# Mutating a nanobody against a PIN-like protein

The target is a DUF5615 family PIN-like protein from Cytophagales: MKLLLDANLSYRLVKKLSDTFPDCLHVTRTGLPVPADDSMIWQWAKRNDYLIVTNDDDFYNLANLFGFPPNVVLLRMGNQSSSGVV

The starting nanobody, numbered sequentially like the target, is: QVQLQESGGGLVQAGGSLRLSCAASGNVPIFLLSGWYRQAPGKERELVASIVIIGITNYADSVKGRFTISRDNAKNTVYLQMNSLKPEDTAVYYCAAASAGIVDIGGYSEKDYNYWGQGTQVTVSS

Folding the sequences together gives this model.
Amino acid sequence: MKLLLDANLSYRLVKKLSDTFPDCLHVTRTGLPVPADDSMIWQWAKRNDYLIVTNDDDFYNLANLFGFPPNVVLLRMGNQSSSGVV
Amino acid sequence: QVQLQESGGGLVQAGGSLRLSCAASGNVPIFLLSGWYRQAPGKERELVASIVIIGITNYADSVKGRFTISRDNAKNTVYLQMNSLKPEDTAVYYCAAASAGIVDIGGYSEKDYNYWGQGTQVTVSS
């Protein structure tokens, strides 16, 4: 499973996902600008067949505008506790 | 066509344990979200447990500490280990999955699941 990890994820979560999913890629390793526009991230993930993992709910707007794929795991809401992941 | 099939239901005494399995068959997509729902007679169907593809789990307050959801990606199977069962856990248990979209860990609902099993009866006697 190819996971594209957004810049705003906690260090603990990034480490756990990288240890669990060897094909993880942090958004800073894509060659996109830092910071990258969310639309660039969306199109890059679509083109490269990545699932986006993010805290940023602006991805709802991108889904409405561009449609799926890519698929998204959004972590922003009331489940921000690291205990559910750890 | 994807089908979800539950197994492992049955009759058990209070304090006992059961393990439910949900196997997927057909042209199985990658599931972003898998879950167990239950419905007791005369009640609305409620979430019991869910697991996101990246390993994040969520549980109803009434089952926390007693139930554990897990996933075997190699077998396309989701499990619900139910320990310390109570008569209040008596219900039909349904597995469900979602294969596309946004999985919002704080805000997803029953409507976000694209696939549903037929259900398995769990009966806990006192």

All structures and changes in binding are computational predictions rather than measurements.

## CDR2 and the CDR3 backbone

Q: The binder's Ile56, in CDR2, only grazes target Leu75. Is I56N worth synthesizing if the goal is tighter predicted binding?

A: No, it is predicted to bind worse, so the starting design remains the parent sequence. Asn56 finds no lasting partner, although binder Leu32 gains contact with target Leu51. Even a glancing hydrophobic contact may be worth more than an unpaired amide.

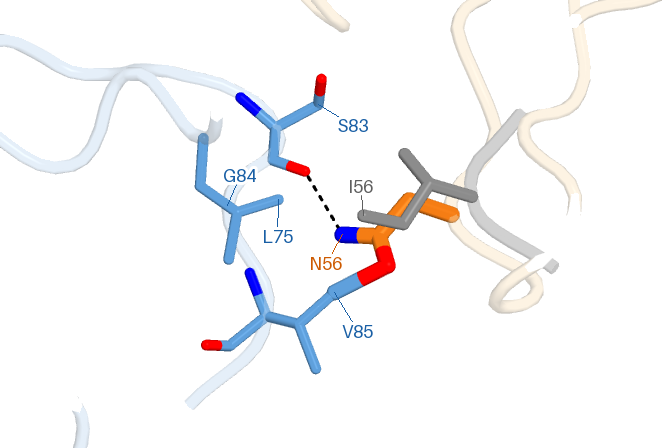
I56N near target Leu75 and Val85, with the old side chain gray, the new one orange and the target's residues blue. In every panel, a dashed line is a polar contact in that particular model; the discussion ignores those that don't recur across predictions.

Q: In CDR3, Ser99 brushes target Asn71, while Asp104 hydrogen-bonds to target Tyr60 and lies against Leu74. Do S99T and D104T together impair predicted binding?

A: No, predicted binding improves, and both enter the parent sequence. Thr99 still only brushes Asn71, and Thr104 keeps Leu74 but gives up the hydrogen bond. Threonine favors an extended backbone, which might help here, but neither mutation can be credited alone.

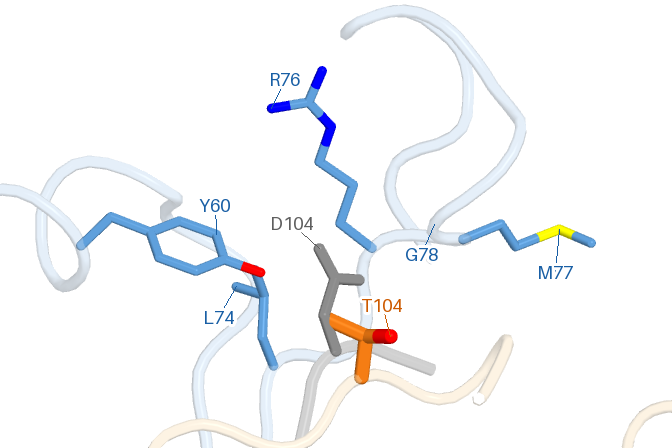
D104T beside target Tyr60, Leu74 and Arg76.

Q: CDR3's Ile105 pairs its backbone with target Leu74 and rests against Leu75 and Arg76, while Tyr108 contacts target Asn79. Is I105T with Y108D expected to weaken binding?

A: No, better binding is expected, and both are carried forward. Thr105 retains the backbone pairing and the Leu75 contact, and adds a hydrogen bond to the backbone of Arg76. Asp108 has no consistent partner. The new bond is a plausible source of the gain, though this step does not isolate it.

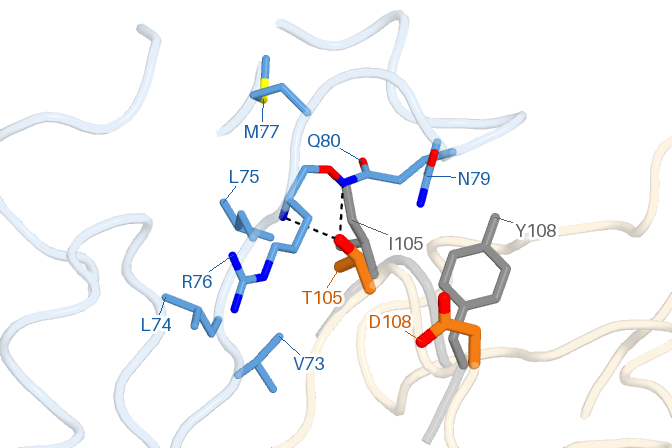
I105T and Y108D with target Leu74, Leu75, Arg76 and Asn79.

Q: CDR2's Ile54 nestles among target Leu3, Leu17, Phe21, Val53 and Val73, and Thr105 makes the contacts just described. Is a variant with I54Y and T105H worth making?

A: No, it is predicted to bind far worse and is dropped. The model cannot place it reliably, so its contacts are unknown. Tyrosine may be too large and polar for that hydrophobic pocket, or histidine may not fit where threonine does.

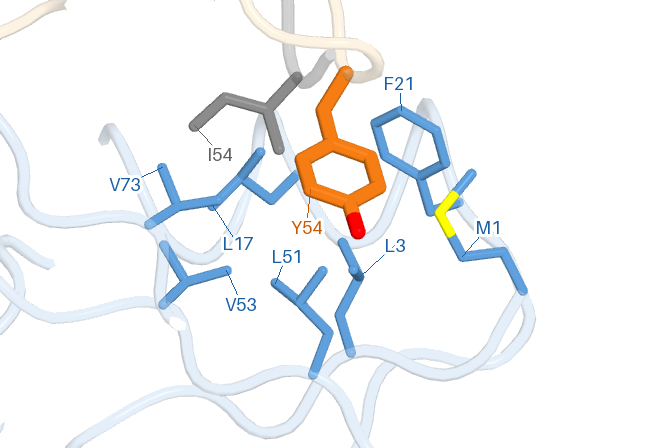
I54Y among target Leu3, Leu17, Phe21, Val53 and Val73.

Q: CDR3's Val103 forms backbone hydrogen bonds with target Val72 and Leu74 and leans on Val73, while Thr104 touches Leu74. Do V103P and T104I impair modelled binding?

A: Yes, predicted binding falls sharply, and the parent sequence stands. Pro103 merely skims Val72, and Ile104 skims Leu74. Binder Gly101 also loses its backbone bond to Val72, and Ile54 loses target Phe21. Proline has no amide hydrogen to donate, so it probably breaks the strand pairing, although Ile104 may contribute.

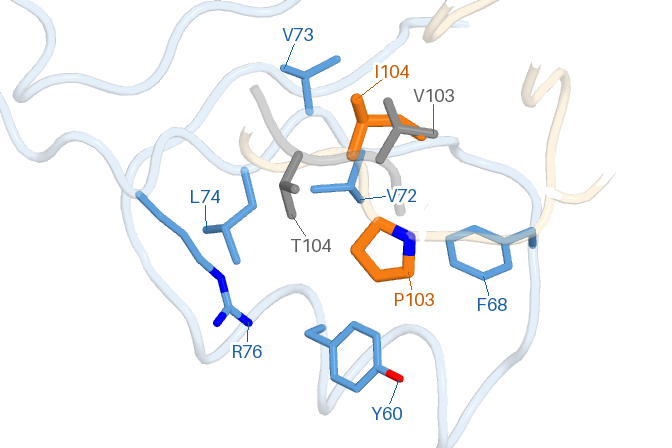
V103P and T104I along target Val72, Val73 and Leu74.

Q: The backbone of CDR3's Gly101 hydrogen-bonds to target Asn71 and Val72, and Ile102 sits against target Tyr60, Phe68, Val72 and Leu74. Is G101R with I102L expected to bind less well than the parent sequence?

A: Yes, much weaker binding is predicted, and neither is kept. No trustworthy binding arrangement emerges. Arginine may find no room where glycine approaches so closely, and leucine's different branching could also spoil the fit.

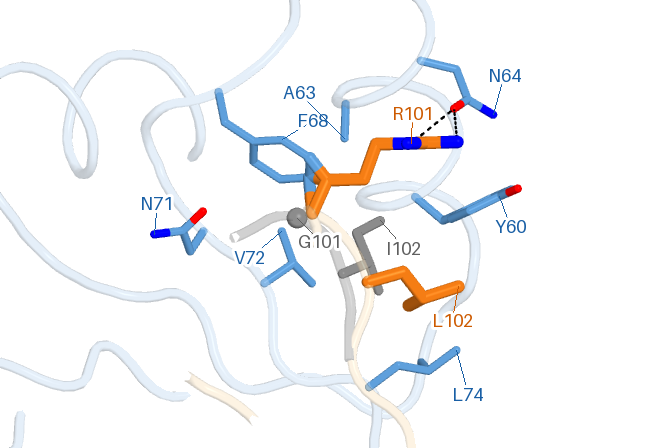
G101R and I102L near target Tyr60, Phe68, Asn71 and Val72.

Q: Besides its backbone bonds, binder Val103 lays its side chain against target Val73. Is V103S worth synthesizing?

A: No, the model predicts worse binding, so valine stays. Ser103 preserves the backbone bonds but loses Val73. Binder Thr104 meanwhile trades target Leu74 for contact with Arg76 and a hydrogen bond to Tyr60. Backbone pairing alone seems insufficient, and valine's hydrophobic surface and strand preference probably both help.

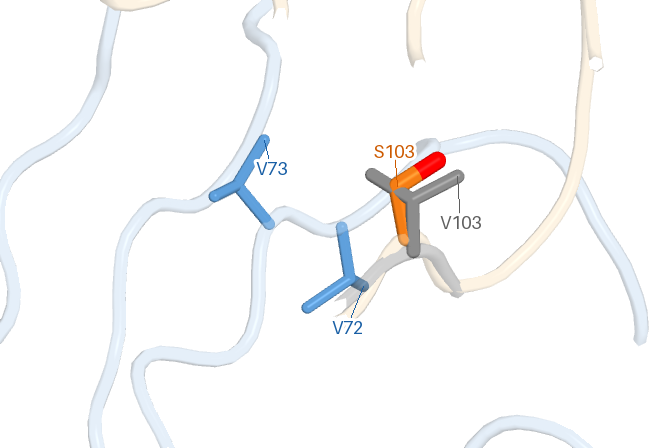
V103S opposite target Val72 and Val73.

## Around the hydrophobic patches

Q: CDR2's Ile53 touches target Met1, and CDR3's Ala100 lightly meets target Asn71. Do I53V and A100R impair computed binding?

A: No, they are predicted to improve it, and both join the parent sequence. Binder Val53 keeps Met1, and Arg100 hydrogen-bonds to the backbone of target Phe68. Elsewhere, binder Ile30 gains contact with Met1, and Thr104 with Arg76. Arginine's reach may provide an extra anchor, but the smaller valine could matter too.

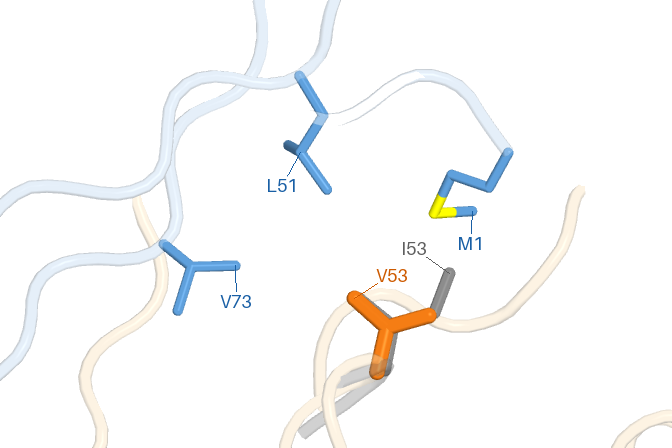
I53V near target Met1, Leu51 and Val73.

Q: CDR2's Gly55 lies loosely beside target Ser81, Gly84, Val85 and Val86, while Thr104 contacts Leu74 and Arg76. Is weaker binding predicted for G55P with T104S?

A: No, comparable binding is expected, and the parent sequence is unchanged. Pro55 reaches target Phe21 and Ser104 keeps Arg76, but both Ser104 and binder Ile102 lose Leu74. A gain on one side may cancel a loss on the other.

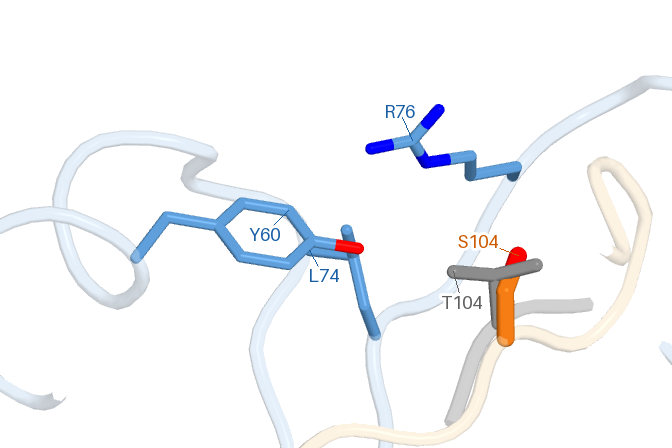
T104S beside target Tyr60, Leu74 and Arg76.

Q: Binder Ile102 occupies the patch formed by target Tyr60, Phe68, Val72 and Leu74. Is I102V alone worth making?

A: No, predicted binding is worse, and isoleucine stays. Val102 touches the same residues, so the contacts do not explain the loss. Being a carbon smaller, valine perhaps fills the space less snugly.

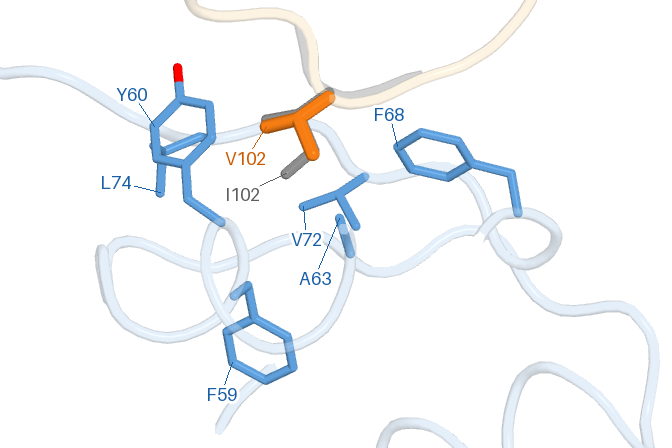
I102V against target Tyr60, Phe68, Val72 and Leu74.

Q: CDR1's Phe31 has no lasting contact with the target, and Ile102 still occupies its patch. Does F31I combined with I102V impair modelled binding?

A: No, predicted binding is about level with the parent sequence, which is retained. Ile31 likewise finds no partner, and Val102 keeps the same neighbors. Since I102V alone does worse, F31I appears to compensate, in a way the contacts leave unexplained.

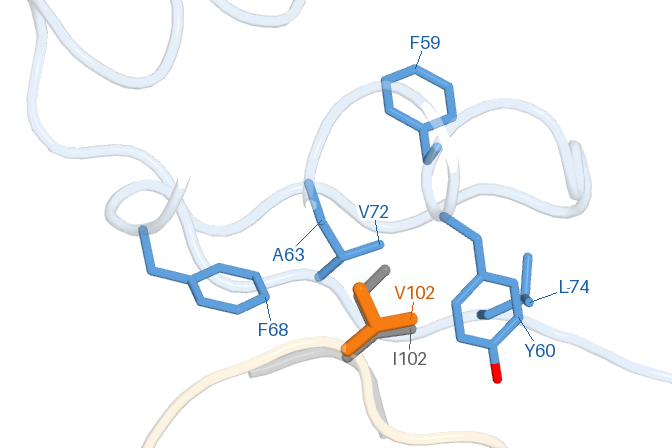
I102V, here paired with F31I, near target Tyr60, Phe68, Val72 and Leu74.

Q: CDR2's Thr57 grazes target Gln80 and Ser81, and Thr104 lies against Leu74 and Arg76. Is T57V with T104V predicted to bind less well?

A: Yes, weaker binding is expected, so both threonines remain. Val57 still grazes Gln80, and Val104 keeps its neighbors, so the contacts reveal little. Each mutation replaces a hydroxyl with a methyl, which may be unfavorable near polar groups, but either could be responsible.

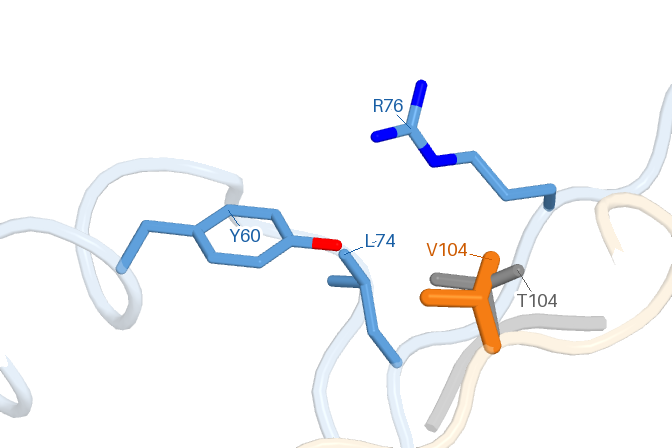
T104V among target Tyr60, Leu74 and Arg76.

Q: Binder Ile54 fills the pocket around target Leu3 and Leu17, and Gly101 bonds through its backbone to Asn71 and Val72. Is I54D with G101S worth synthesizing?

A: No, it is predicted to bind far worse and is set aside. The model finds no dependable placement for it. Burying a charge among hydrophobic residues is usually costly, which makes Asp54 a likely cause, though even serine might crowd position 101.

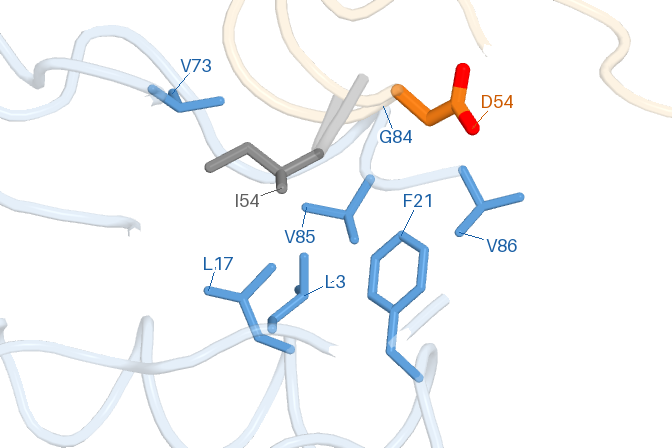
I54D, laid onto the parent sequence's pose, among target Leu3, Leu17, Phe21 and Val73.

## CDR1 and the region around target Arg76

Q: CDR1's Leu32 rests against target Leu51 and Asn71, while Thr57 lightly meets Gln80 and Ser81. Do L32M and T57L impair computed binding?

A: No, binding is predicted to stay about the same, and the parent sequence holds. Met32 keeps both neighbors and adds target Val72, while Leu57 makes no consistent contact. Flexible, nonpolar methionine seems a reasonable stand-in for leucine.

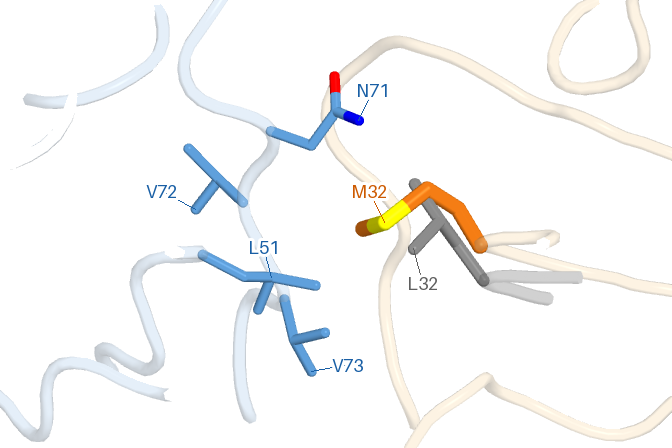
L32M beside target Leu51, Asn71 and Val72.

Q: Binder Thr104 touches target Leu74 and the positively charged Arg76. Is weaker binding expected from T104E?

A: No, similar binding is predicted, and threonine is kept. Glu104 retains both contacts and adds a salt bridge to Arg76 and a hydrogen bond to target Tyr60. The cost of stripping water from the charge and fixing a long side chain may cancel what these bonds provide.

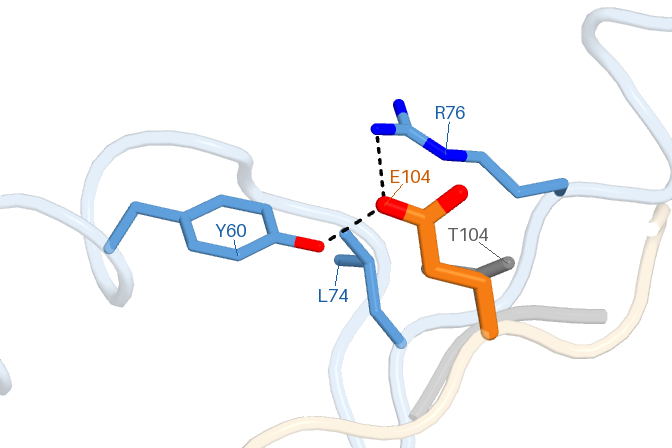
T104E with target Tyr60, Leu74 and Arg76.

Q: Binder Leu32 touches both the nonpolar Leu51 and the polar Asn71 of the target. Is L32Q worth making?

A: No, it is predicted to bind far worse, so leucine stays. Gln32 keeps Asn71 but loses Leu51, and binder Thr104 exchanges its Leu74 contact for a hydrogen bond to Tyr60. As the similarly sized methionine is tolerated, at least alongside T57L, the trouble is probably glutamine's polarity.

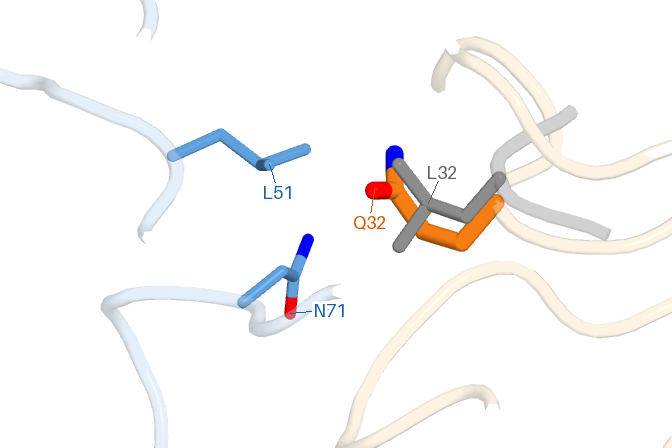
L32Q next to target Leu51 and Asn71.

Q: CDR3's Gly106 makes only slight contact with target Arg76. Does G106L impair modelled binding?

A: No, predicted binding improves, and Leu106 enters the parent sequence. The new side chain settles against Arg76. An arginine offers a nonpolar stem as well as a charge, and leucine probably covers surface that glycine leaves open.

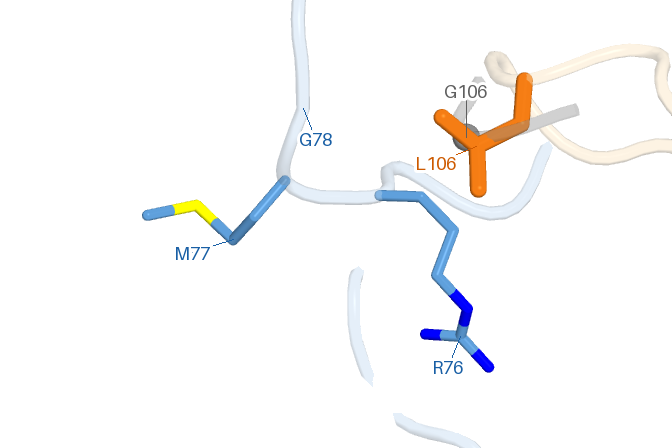
G106L near target Arg76, Met77 and Gly78.

Q: Binder Leu32 contacts target Leu51 and Asn71, and binder Val53 contacts target Met1. Is L32F with V53I expected to bind less well than the parent sequence?

A: Yes, weaker binding is predicted, and neither is adopted. Phe32 keeps its neighbors and reaches Met1, while Ile53 only skims target Met1, Phe21 and Leu51. The larger side chains may compete for space near Met1, although their effects cannot be separated.

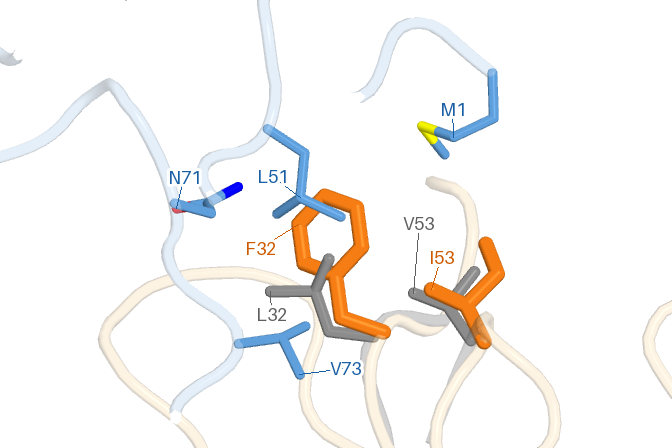
L32F and V53I around target Met1, Leu51, Asn71 and Val73.

## What the target asks of a binder

The best design carries I53V, S99T, A100R, D104T, I105T, G106L and Y108D. It has a confidently modelled interface and is predicted to bind far better than the starting nanobody.

Its sequence is: QVQLQESGGGLVQAGGSLRLSCAASGNVPIFLLSGWYRQAPGKERELVASIVVIGITNYADSVKGRFTISRDNAKNTVYLQMNSLKPEDTAVYYCAAATRGIVTTLGDSEKDYNYWGQGTQVTVSS

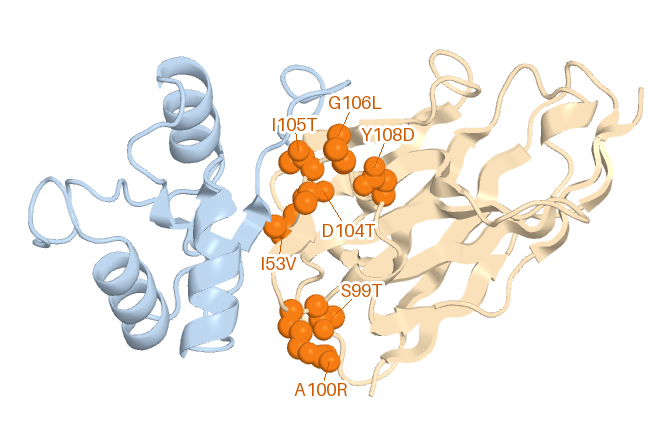
The final complex, with the target pale blue, the binder pale orange and the side chains that differ from the start as orange spheres.

The predictions favor a CDR3 that pairs like a strand with target Val72 and Leu74, through the backbones of Gly101, Val103 and Thr105. Along it, they prefer isoleucine at 102 for the patch around target Tyr60 and Phe68, and valine at 103 against target Val73. Near target Arg76, they favor leucine at 106, and threonine at 105 supplies a hydrogen bond to the target's backbone. Position 104 accepts threonine or glutamate, with no predicted reward for the salt bridge. Arginine at 100 belongs to a favorable pair of mutations.

Outside CDR3, the predictions favor medium-sized hydrophobic side chains: Ile54 in the pocket lined by target Leu3, Leu17, Phe21, Val53 and Val73, leucine or perhaps methionine at 32 against target Leu51, and binder Ile30 and Val53 at target Met1. Isoleucine is also preferred to asparagine at 56.

They argue against glutamine at 32, serine at 103 and trimming Ile102 on its own. Proline at 103, tyrosine or aspartate at 54, and replacing Gly101 also look risky, though each appears only alongside another mutation.